# Shaping a nanobody against a DUF4351 protein

The target is a DUF4351 domain-containing protein from Archangiaceae, or possibly one domain of it.

Target sequence: MRSYGEELIEQGRQQGLEQGLVRGREEGLARGRAESLLRILALRGIHVEEGARQRILDCTDVDTLDGWFDRALQATTLSEVLDGGAHASRRKDS

Starting nanobody: QVQLQESGGGLVQAGGSLRLSCAASGSVSSIEVAGWYRQAPGKQREFVAISDSRVASYAGSVKGRFTISRDNAKNTVYLQMNSLEPEDTAVYYCNVLVDGQLYWGQGTQVTVSA

Predicted structure:
């Protein structure tokens, strides 16, 4: 027999699990995207120094990663990928 | 696992055209990125073309002459090569990014005679 307090604890556990699963999925998508970006940069012959590698891997914003990914398909330097990401909306308009 | 098979290479006169195909088979969920690379004897493999679902980019030496495209229903990537020059002679490789993994083809020889 489950008491009223045990019912509230179970609701909190389920809510915590659901929130953790959503956050884990979002972080996994971002990590996967970051790793794909590093593969594309290597294919393009663009050198990625260790600090930038960690910056890319630590990014949790999928929109930022997608912007960098699109630039990596056209860029010739790493700064065009990462700095152009900060200016991506301006280039999309042109 | 994804397997890639290239075809369409061969011997062609300068000024001619070829279309390379790269058919993906196996566990192909979706092709995120596709690319073409080439390697001439004694040289490093070089970038030719790359695309995703929105954009395509080309090496400067082939821009305006080569076009990358794909047919997602057939899981096949293409490289249309026009106005071929002897300097385009190389083994051409395709690659694809599927589920975060890169897969490479075995290569197809393109030889452009003067």
């Amino acid at each position: 027999m489950r008491s009223y307090g045990e019912e509230l604890i179970e609701q909190g556990r389920q809510q915590g699990l659901e929130q953790g699963l959503v956050r884990g999925r979002e972080e996994g998508l971002a990590r996967g995207r970051a790793e794909s970006l590093l593969r594309i940069l290597a294919l393009r012959g663009i050198h990625v120094e260790e600090g930038a590698r960690q910056r890319i891997l630590d990014c949790t914003d999928v929109d930022t990663l997608d912007g960098w990914f699109d630039r990596a398909l056209q860029a010739t330097t790493l700064s065009e990928v990462l700095d152009g990401g900060a200016h991506a909306s301006r280039r999309k308009d042109s | 696992q994804v397997q890639l098979q290239e075809s369409g290479g061969g011997l062609v006169q300068a000024g001619g055209s070829l279309r390379l195909s790269c058919a993906a088979s196996g566990s192909v969920s979706s092709i995120e990125v596709a690319g073409w690379y080439r390697q001439a004897p004694g040289k490093q493999r070089e970038f030719v073309a790359i695309s995703d679902s929105r954009v395509a980019s080309y090496a400067g030496s082939v821009k305006g002459r080569f076009t990358i495209s794909r047919d997602n229903a057939k899981n096949t990537v293409y490289l249309q090569m026009n106005s071929l020059e002897p300097e385009d002679t190389a083994v051409y490789y395709c690659n694809v990014l599927v589920d975060g993994q890169l897969y490479w083809g075995q290569g197809t020889q393109v030889t452009v005679s003067a």

The nanobody starts out lying against a helical surface. Its V33 and I50 meet the target's hydrophobic I40 and L73, with V33 also reaching F69. Nanobody Y37, N95, L102 and W104 gather around target L43. In CDR2, R54 forms a salt bridge with target D70, and S57 hydrogen-bonds to the backbone of target L73. Like charges also meet here: nanobody D52 is near target D70, and nanobody R54 near target R33. In CDR3, the backbone of G100 hydrogen-bonds to target R39.

All structures and effects on binding described here come from computation, not from measurement. Residues are numbered sequentially along each chain, without an antibody numbering scheme. Every substitution is in the nanobody, and each design is built on and compared with the current lead, initially the starting sequence.

## The CDR2 and CDR3 loops

What does V55I+S57N+G100H do? Predicted affinity decreases. The original residues touch target L73, Q74 and R39, but the new design cannot be placed reliably on the target. With no trustworthy contacts to inspect, the loss cannot be assigned to any one substitution.

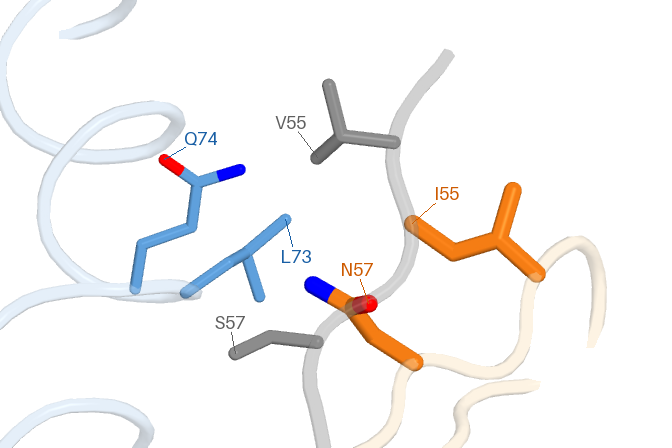
S57N and V55I beside target L73 and Q74, with old side chains gray, new ones orange and target residues blue. Here and below, any dashes link polar atoms that lie close in one sampled model; only those that persist from model to model count as bonds in the text.

How does N95D+G100D fare? The modelled interaction gets weaker. N95 lies against target L43 and G100 bonds to target R39, while the positions of their replacements are uncertain. An aspartate might seem a natural partner for arginine, but placing another beside a leucine could be costly, since charged groups resist leaving water.

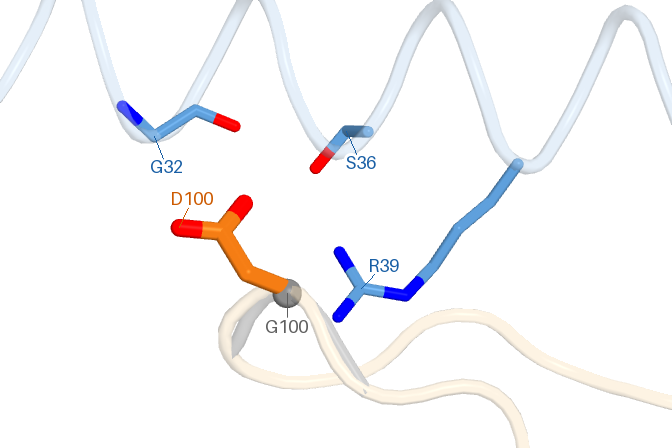
G100D near target G32, S36 and R39, with the variant laid onto the earlier pose.

What follows from D52I+R54N? Predicted affinity falls, and no dependable binding arrangement emerges. The pair removes both like-charge encounters, but also the positive charge that R54 offers target D70. Losing that salt bridge may outweigh any relief, or isoleucine may fit poorly at 52.

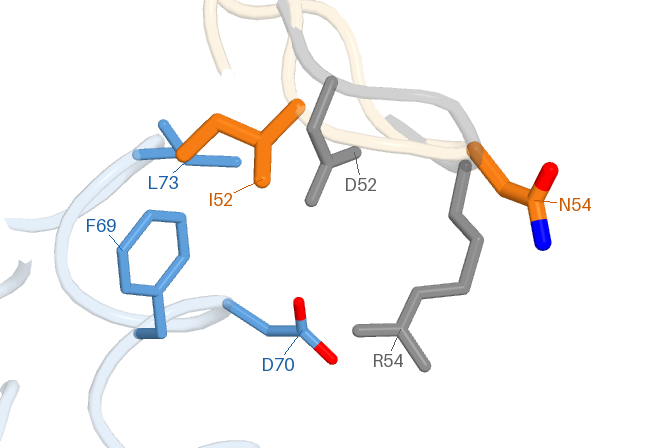
D52I and R54N near target F69, D70 and L73, with the variant laid onto the earlier pose.

What about D52M+Q101K? The modelled interaction weakens, again with an unsettled pose. Methionine removes the negative charge near target D70 but needs more room, and lysine puts a positive charge where Q101 grazes target R39. Either could be responsible.

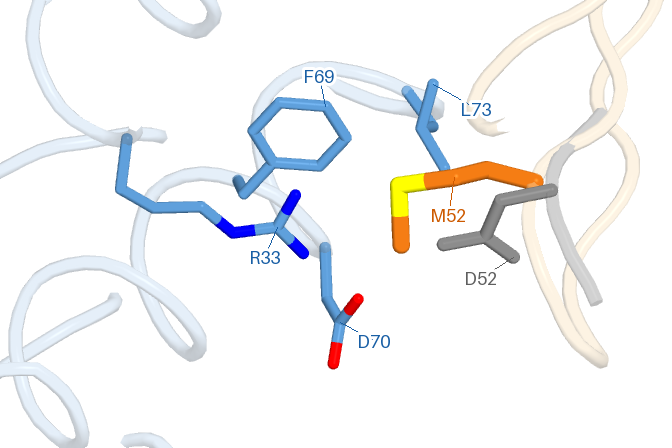
D52M near target R33, F69, D70 and L73, with the variant laid onto the earlier pose.

Where does D52S+Q101H+L102I take the design? Predicted affinity increases greatly, and this becomes the current lead. The substituted residues themselves touch little. S52 only brushes target L73, H101 has no consistent partner, and I102 skims target R39, I40 and L43, where leucine rested against R39 and L43.

Elsewhere, nanobody Y37 gains a hydrogen bond to the backbone of target L43. Serine plausibly relieves the repulsion from target D70 without adding bulk, though the three substitutions share the credit.

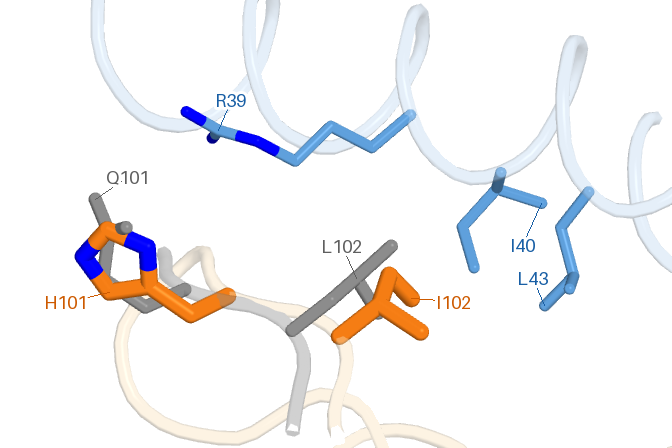
L102I and Q101H beside target R39, I40 and L43.

## The surface around target L73

What happens with V33Y+S57L? Predicted affinity drops sharply, and the nanobody has no reliable placement. V33 nestles among target I40, F69 and L73, where a tyrosine ring may be too large. Leucine also removes the hydroxyl at 57, a position that hydrogen-bonds to the backbone of target L73.

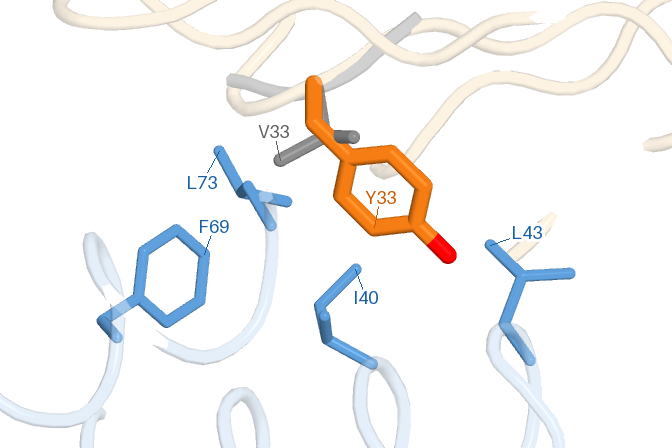
V33Y among target I40, L43, F69 and L73, with the variant laid onto the earlier pose.

How does R54W+V55G+N95R compare? The modelled interaction is much weaker, with its geometry left in doubt. Tryptophan cannot keep the salt bridge to target D70, glycine has no side chain to lay against target L73 and Q74, and arginine brings a long, charged group to the position facing target L43. Their separate costs are unknown.

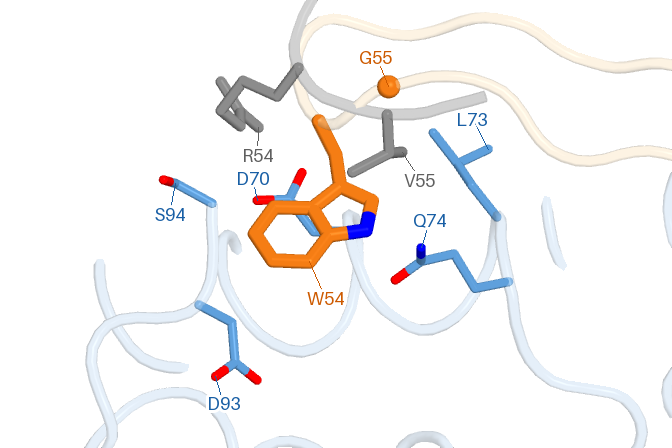
R54W and V55G near target D70, L73 and Q74, with the variant laid onto the earlier pose.

What is the effect of V33Q+I50V? Predicted affinity decreases steeply, and the pose is unresolved. Glutamine puts a polar amide where V33 meets hydrophobic side chains, while valine shortens the residue that reaches target R44 and L73. Together with V33Y, this suggests that position 33 suits something compact and nonpolar, although neither replacement is tested alone.

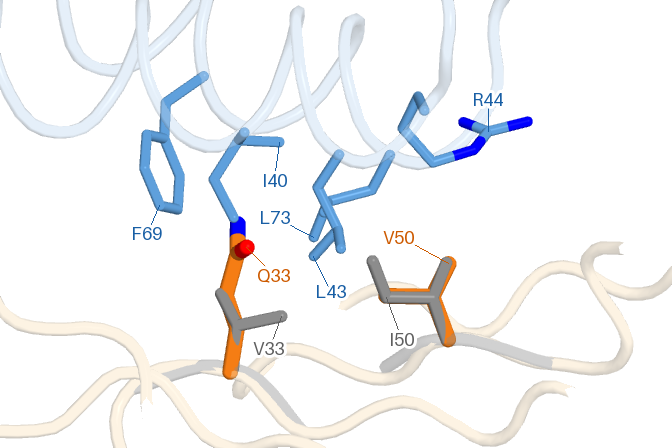
V33Q and I50V near target I40, L43, R44, F69 and L73, with the variant laid onto the earlier pose.

And S52T+S57D? The modelled interaction gets far weaker, with no trustworthy structure to explain it. Threonine adds a methyl group where S52 lightly meets target L73. If S57 donates its hydrogen bond to that leucine's backbone carbonyl, a charged aspartate could not take over the role.

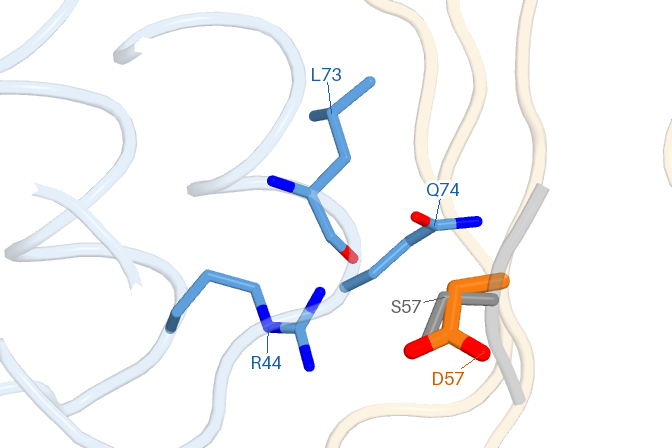
S57D beside target R44, L73 and Q74.

## CDR3 and the helix bearing target R39

What comes of G100H+H101Q? Predicted affinity increases, so both substitutions pass into the current lead. Glycine offers only its backbone hydrogen bond to target R39. Histidine keeps that bond, settles against target G32, and adds hydrogen bonds to the G32 backbone and to target S36. A glycine leaves a helix's backbone exposed, which may be why a flat, polar ring fits here.

The restored Q101 just brushes target R39. Nanobody R54 gains close contact with target D70, while nanobody F47 loses its contact with target R44. The new bonds point to histidine as the likelier contributor, even though G100H also appears in an earlier, lower-ranked combination.

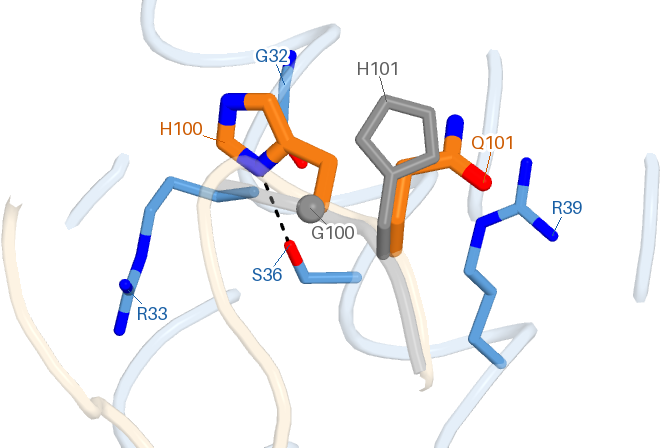
G100H and H101Q beside target G32, R33, S36 and R39.

How does the interface respond to N95D+H100I? The modelled interaction weakens greatly. I100 lies against target G32 and E35 and retains the backbone bond to R39, but its hydrocarbon side chain cannot make histidine's bonds to G32 and S36. D95 has only a faint contact with target L43. Nanobody I102 now leans on that leucine, which evidently does not compensate.

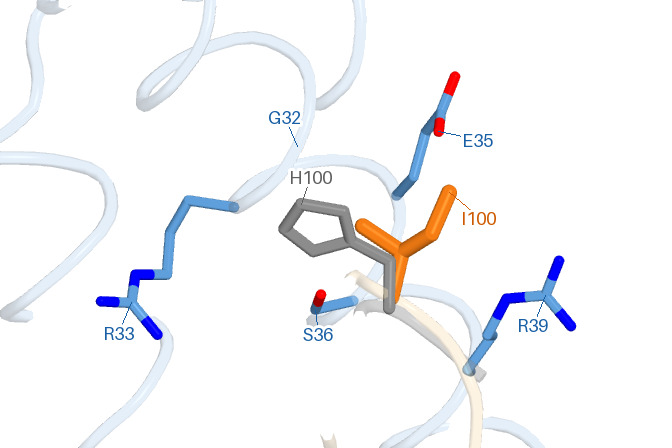
H100I beside target G32, R33, E35, S36 and R39.

What does H100N+I102L bring? Predicted affinity goes down. Asparagine mimics much of histidine, touching target G32 and bonding to S36 and R39, but it misses the bond to the G32 backbone.

Nanobody L102 adds contact with target L43, and F47 regains target R44. However, nanobody Y37 loses its bond to the L43 backbone, and L97 comes away from target I40. The cost could therefore arise at either substituted position.

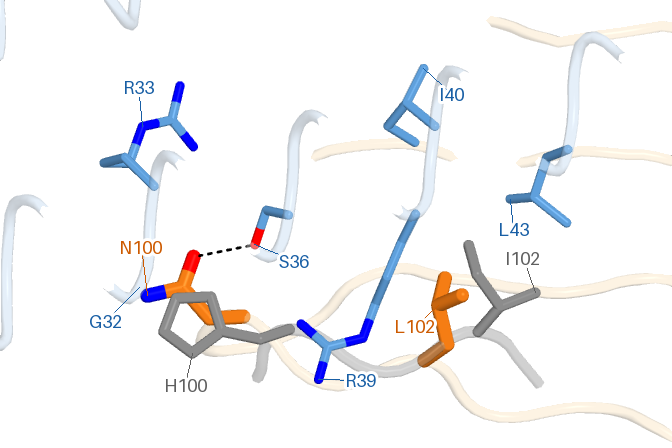
H100N and I102L beside target G32, R33, S36, R39, I40 and L43.

Where does S52V+L97I stand? Predicted affinity is much lower, and the complex cannot be modelled with confidence. L97 rests against target I40 and F69, and isoleucine, though equal in size, branches closer to the backbone and may fit differently. Valine makes position 52 both bulkier and nonpolar. Either change in shape might disturb the fit.

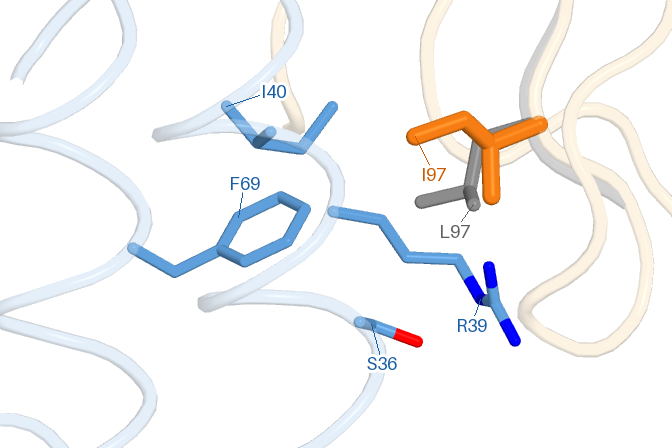
L97I near target S36, R39, I40 and F69, with the variant laid onto the earlier pose.

What results from H100L+Q101D+I102L? The modelled interaction becomes much weaker. L100 still touches target G32, but every hydrogen bond at this position disappears. D101 finds no lasting partner, despite the nearby target R39, and L102 trades contact with that arginine for target L43. Nanobody V33 also loses target L73. As with isoleucine at 100, hydrophobic contact seems a poor replacement for hydrogen bonding.

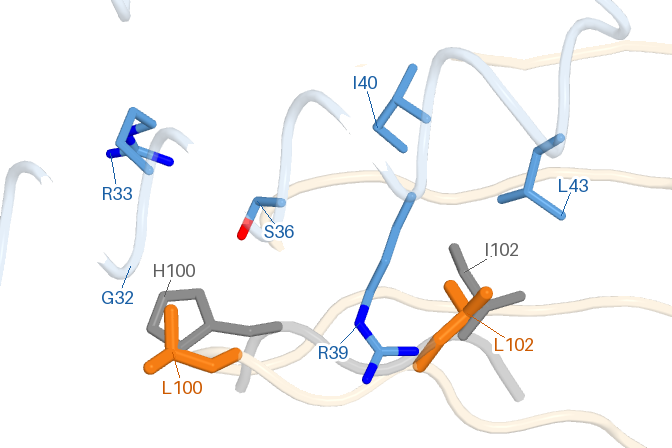
H100L and I102L beside target G32, R33, S36, R39, I40 and L43.

## CDR2 beside target D70 and Q74

What do the predictions make of S52P+R54K+V55E? Predicted affinity falls a long way, leaving the pose uncertain. Lysine keeps the charge that pairs with target D70 but lacks arginine's broad bonding surface. Glutamate brings a negative charge near that aspartate, replacing a valine that lies against target L73 and Q74. Proline may also distort the loop, so this says little about lysine alone.

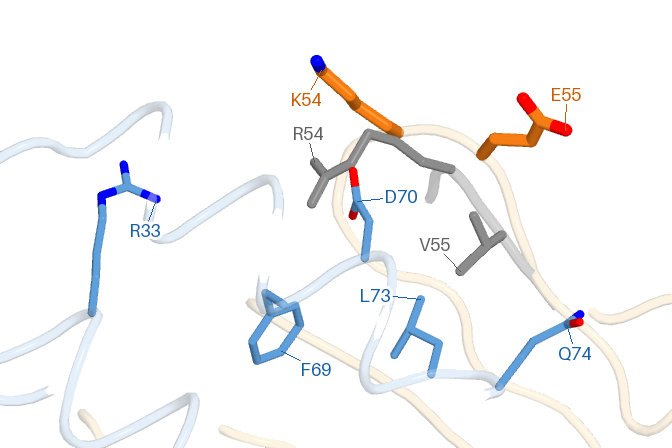
R54K and V55E beside target R33, F69, D70, L73 and Q74.

How does S52T+N95P turn out? The modelled interaction is far weaker. T52 makes fuller contact than serine, reaching target F69 and L73, and P95 still meets target L43. Yet nanobody V33 loses target L73, and R54 sits less snugly against target D70. Extra bulk at 52 may displace its neighbours, or proline may strain the base of CDR3. More contact at one residue need not help the whole interface.

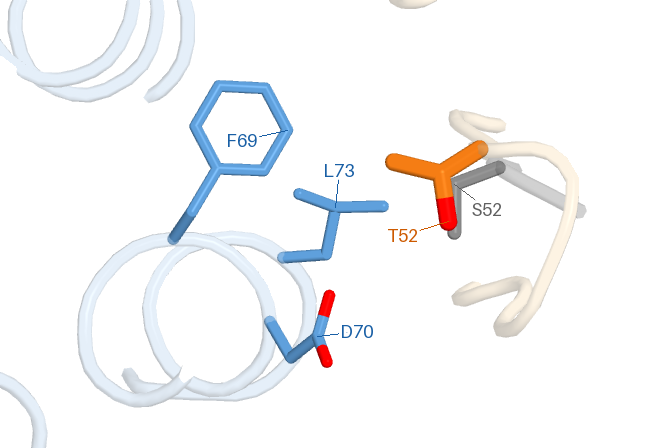
S52T beside target F69, D70 and L73.

What does A56T+S57N change? The modelled interaction gets stronger, and this design takes over as the current lead. T56, like alanine, only grazes target Q74. N57, like serine, hydrogen-bonds to the backbone of target L73 and lies against Q74.

These unchanged contacts do not explain the gain. The differences appear elsewhere: nanobody V55 now meets target D70, and Q101 hydrogen-bonds to target R39. A subtle reseating of the nanobody is one possible reading.

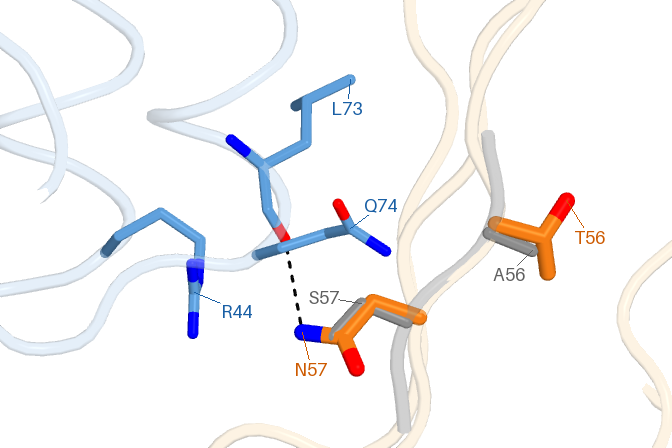
S57N and A56T beside target R44, L73 and Q74.

## Position 100 and the wider interface

How does N95Y+H100W perform? Predicted affinity decreases markedly. Y95 keeps the contact with target L43. W100 lies against target R33 and F69 and has a backbone hydrogen bond with S36, but histidine's links to G32 and R39 are gone.

Nanobody F47, I50 and I102 gain contacts with target R44, I40 and S36, respectively. Meanwhile nanobody V33 loses target I40, Y37 loses its hydrogen bond, and V55 leaves target D70. The larger rings appear to force a less favorable seating.

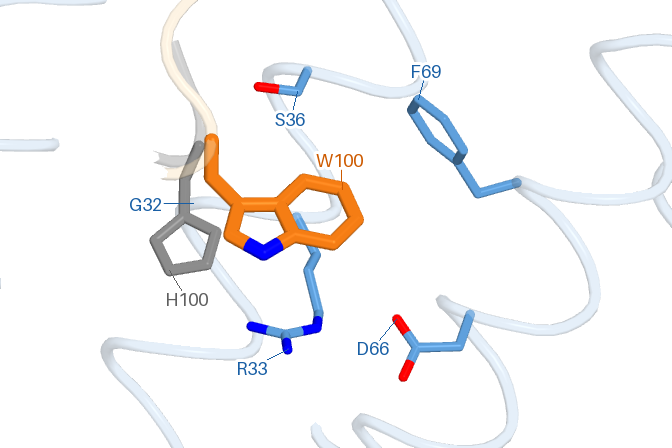
H100W near target G32, R33, S36, D66 and F69, with the old binder laid onto the new pose.

What is the outcome of R54Y+H100N? The modelled interaction weakens substantially. Y54 gives up the salt bridge to target D70 and instead touches target R90, near the chain's end. N100 bonds to target S36 and R39 but loses G32, and nanobody Q101 no longer bonds to R39. The drop is larger than with H100N+I102L, which hints that the salt bridge matters, although the comparison is not a clean one.

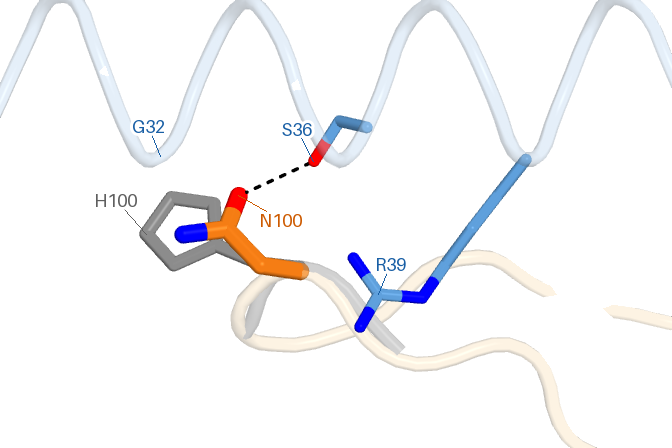
H100N beside target G32, S36 and R39, with the old binder laid onto the new pose.

## What the target wants from a binder

The best design overall carries D52S+A56T+S57N+G100H+L102I, with position 101 back at its original glutamine. Its predicted affinity is far higher than that of the start, and its interface is modelled with confidence.

Best design: QVQLQESGGGLVQAGGSLRLSCAASGSVSSIEVAGWYRQAPGKQREFVAISSSRVTNYAGSVKGRFTISRDNAKNTVYLQMNSLEPEDTAVYYCNVLVDHQIYWGQGTQVTVSA

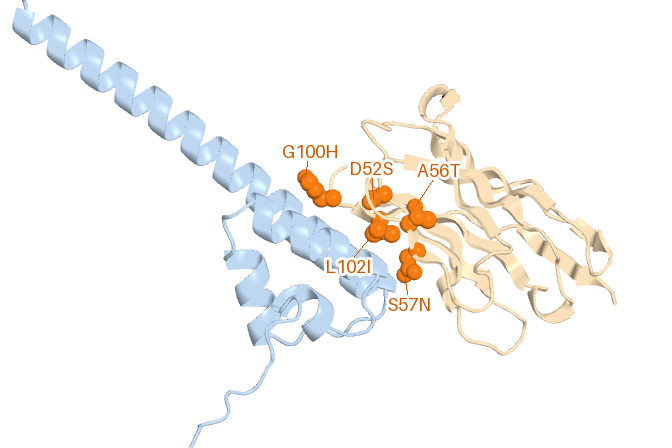
The whole complex, with the target pale blue, the nanobody pale orange and side chains that differ from the start as orange spheres.

Because the substitutions always come in groups, the preferences at individual positions remain inferences. The predictions favor a closely fitted hydrophobic center, with nanobody V33, I50, V55 and L97 covering target I40, F69 and L73. Around target L43 they favor nanobody Y37, N95 and W104, with the tyrosine also bonding to the backbone.

At the edges, they favor well-placed polar groups on the nanobody. Arginine at 54 pairs with target D70, and a small, neutral serine at 52 avoids repelling it. Asparagine or serine at 57 bonds to the backbone of target L73, with asparagine best seen alongside T56. Histidine at 100 links target G32, S36 and R39, while nanobody Q101 and I102 add to the hold on that arginine.

The predictions argue against charge or extra bulk at nanobody position 52, large or polar residues at 33, and charged, aromatic or proline residues at 95. They also disfavor giving up the salt bridge at 54, or exchanging histidine's hydrogen bonds at 100 for hydrophobic bulk.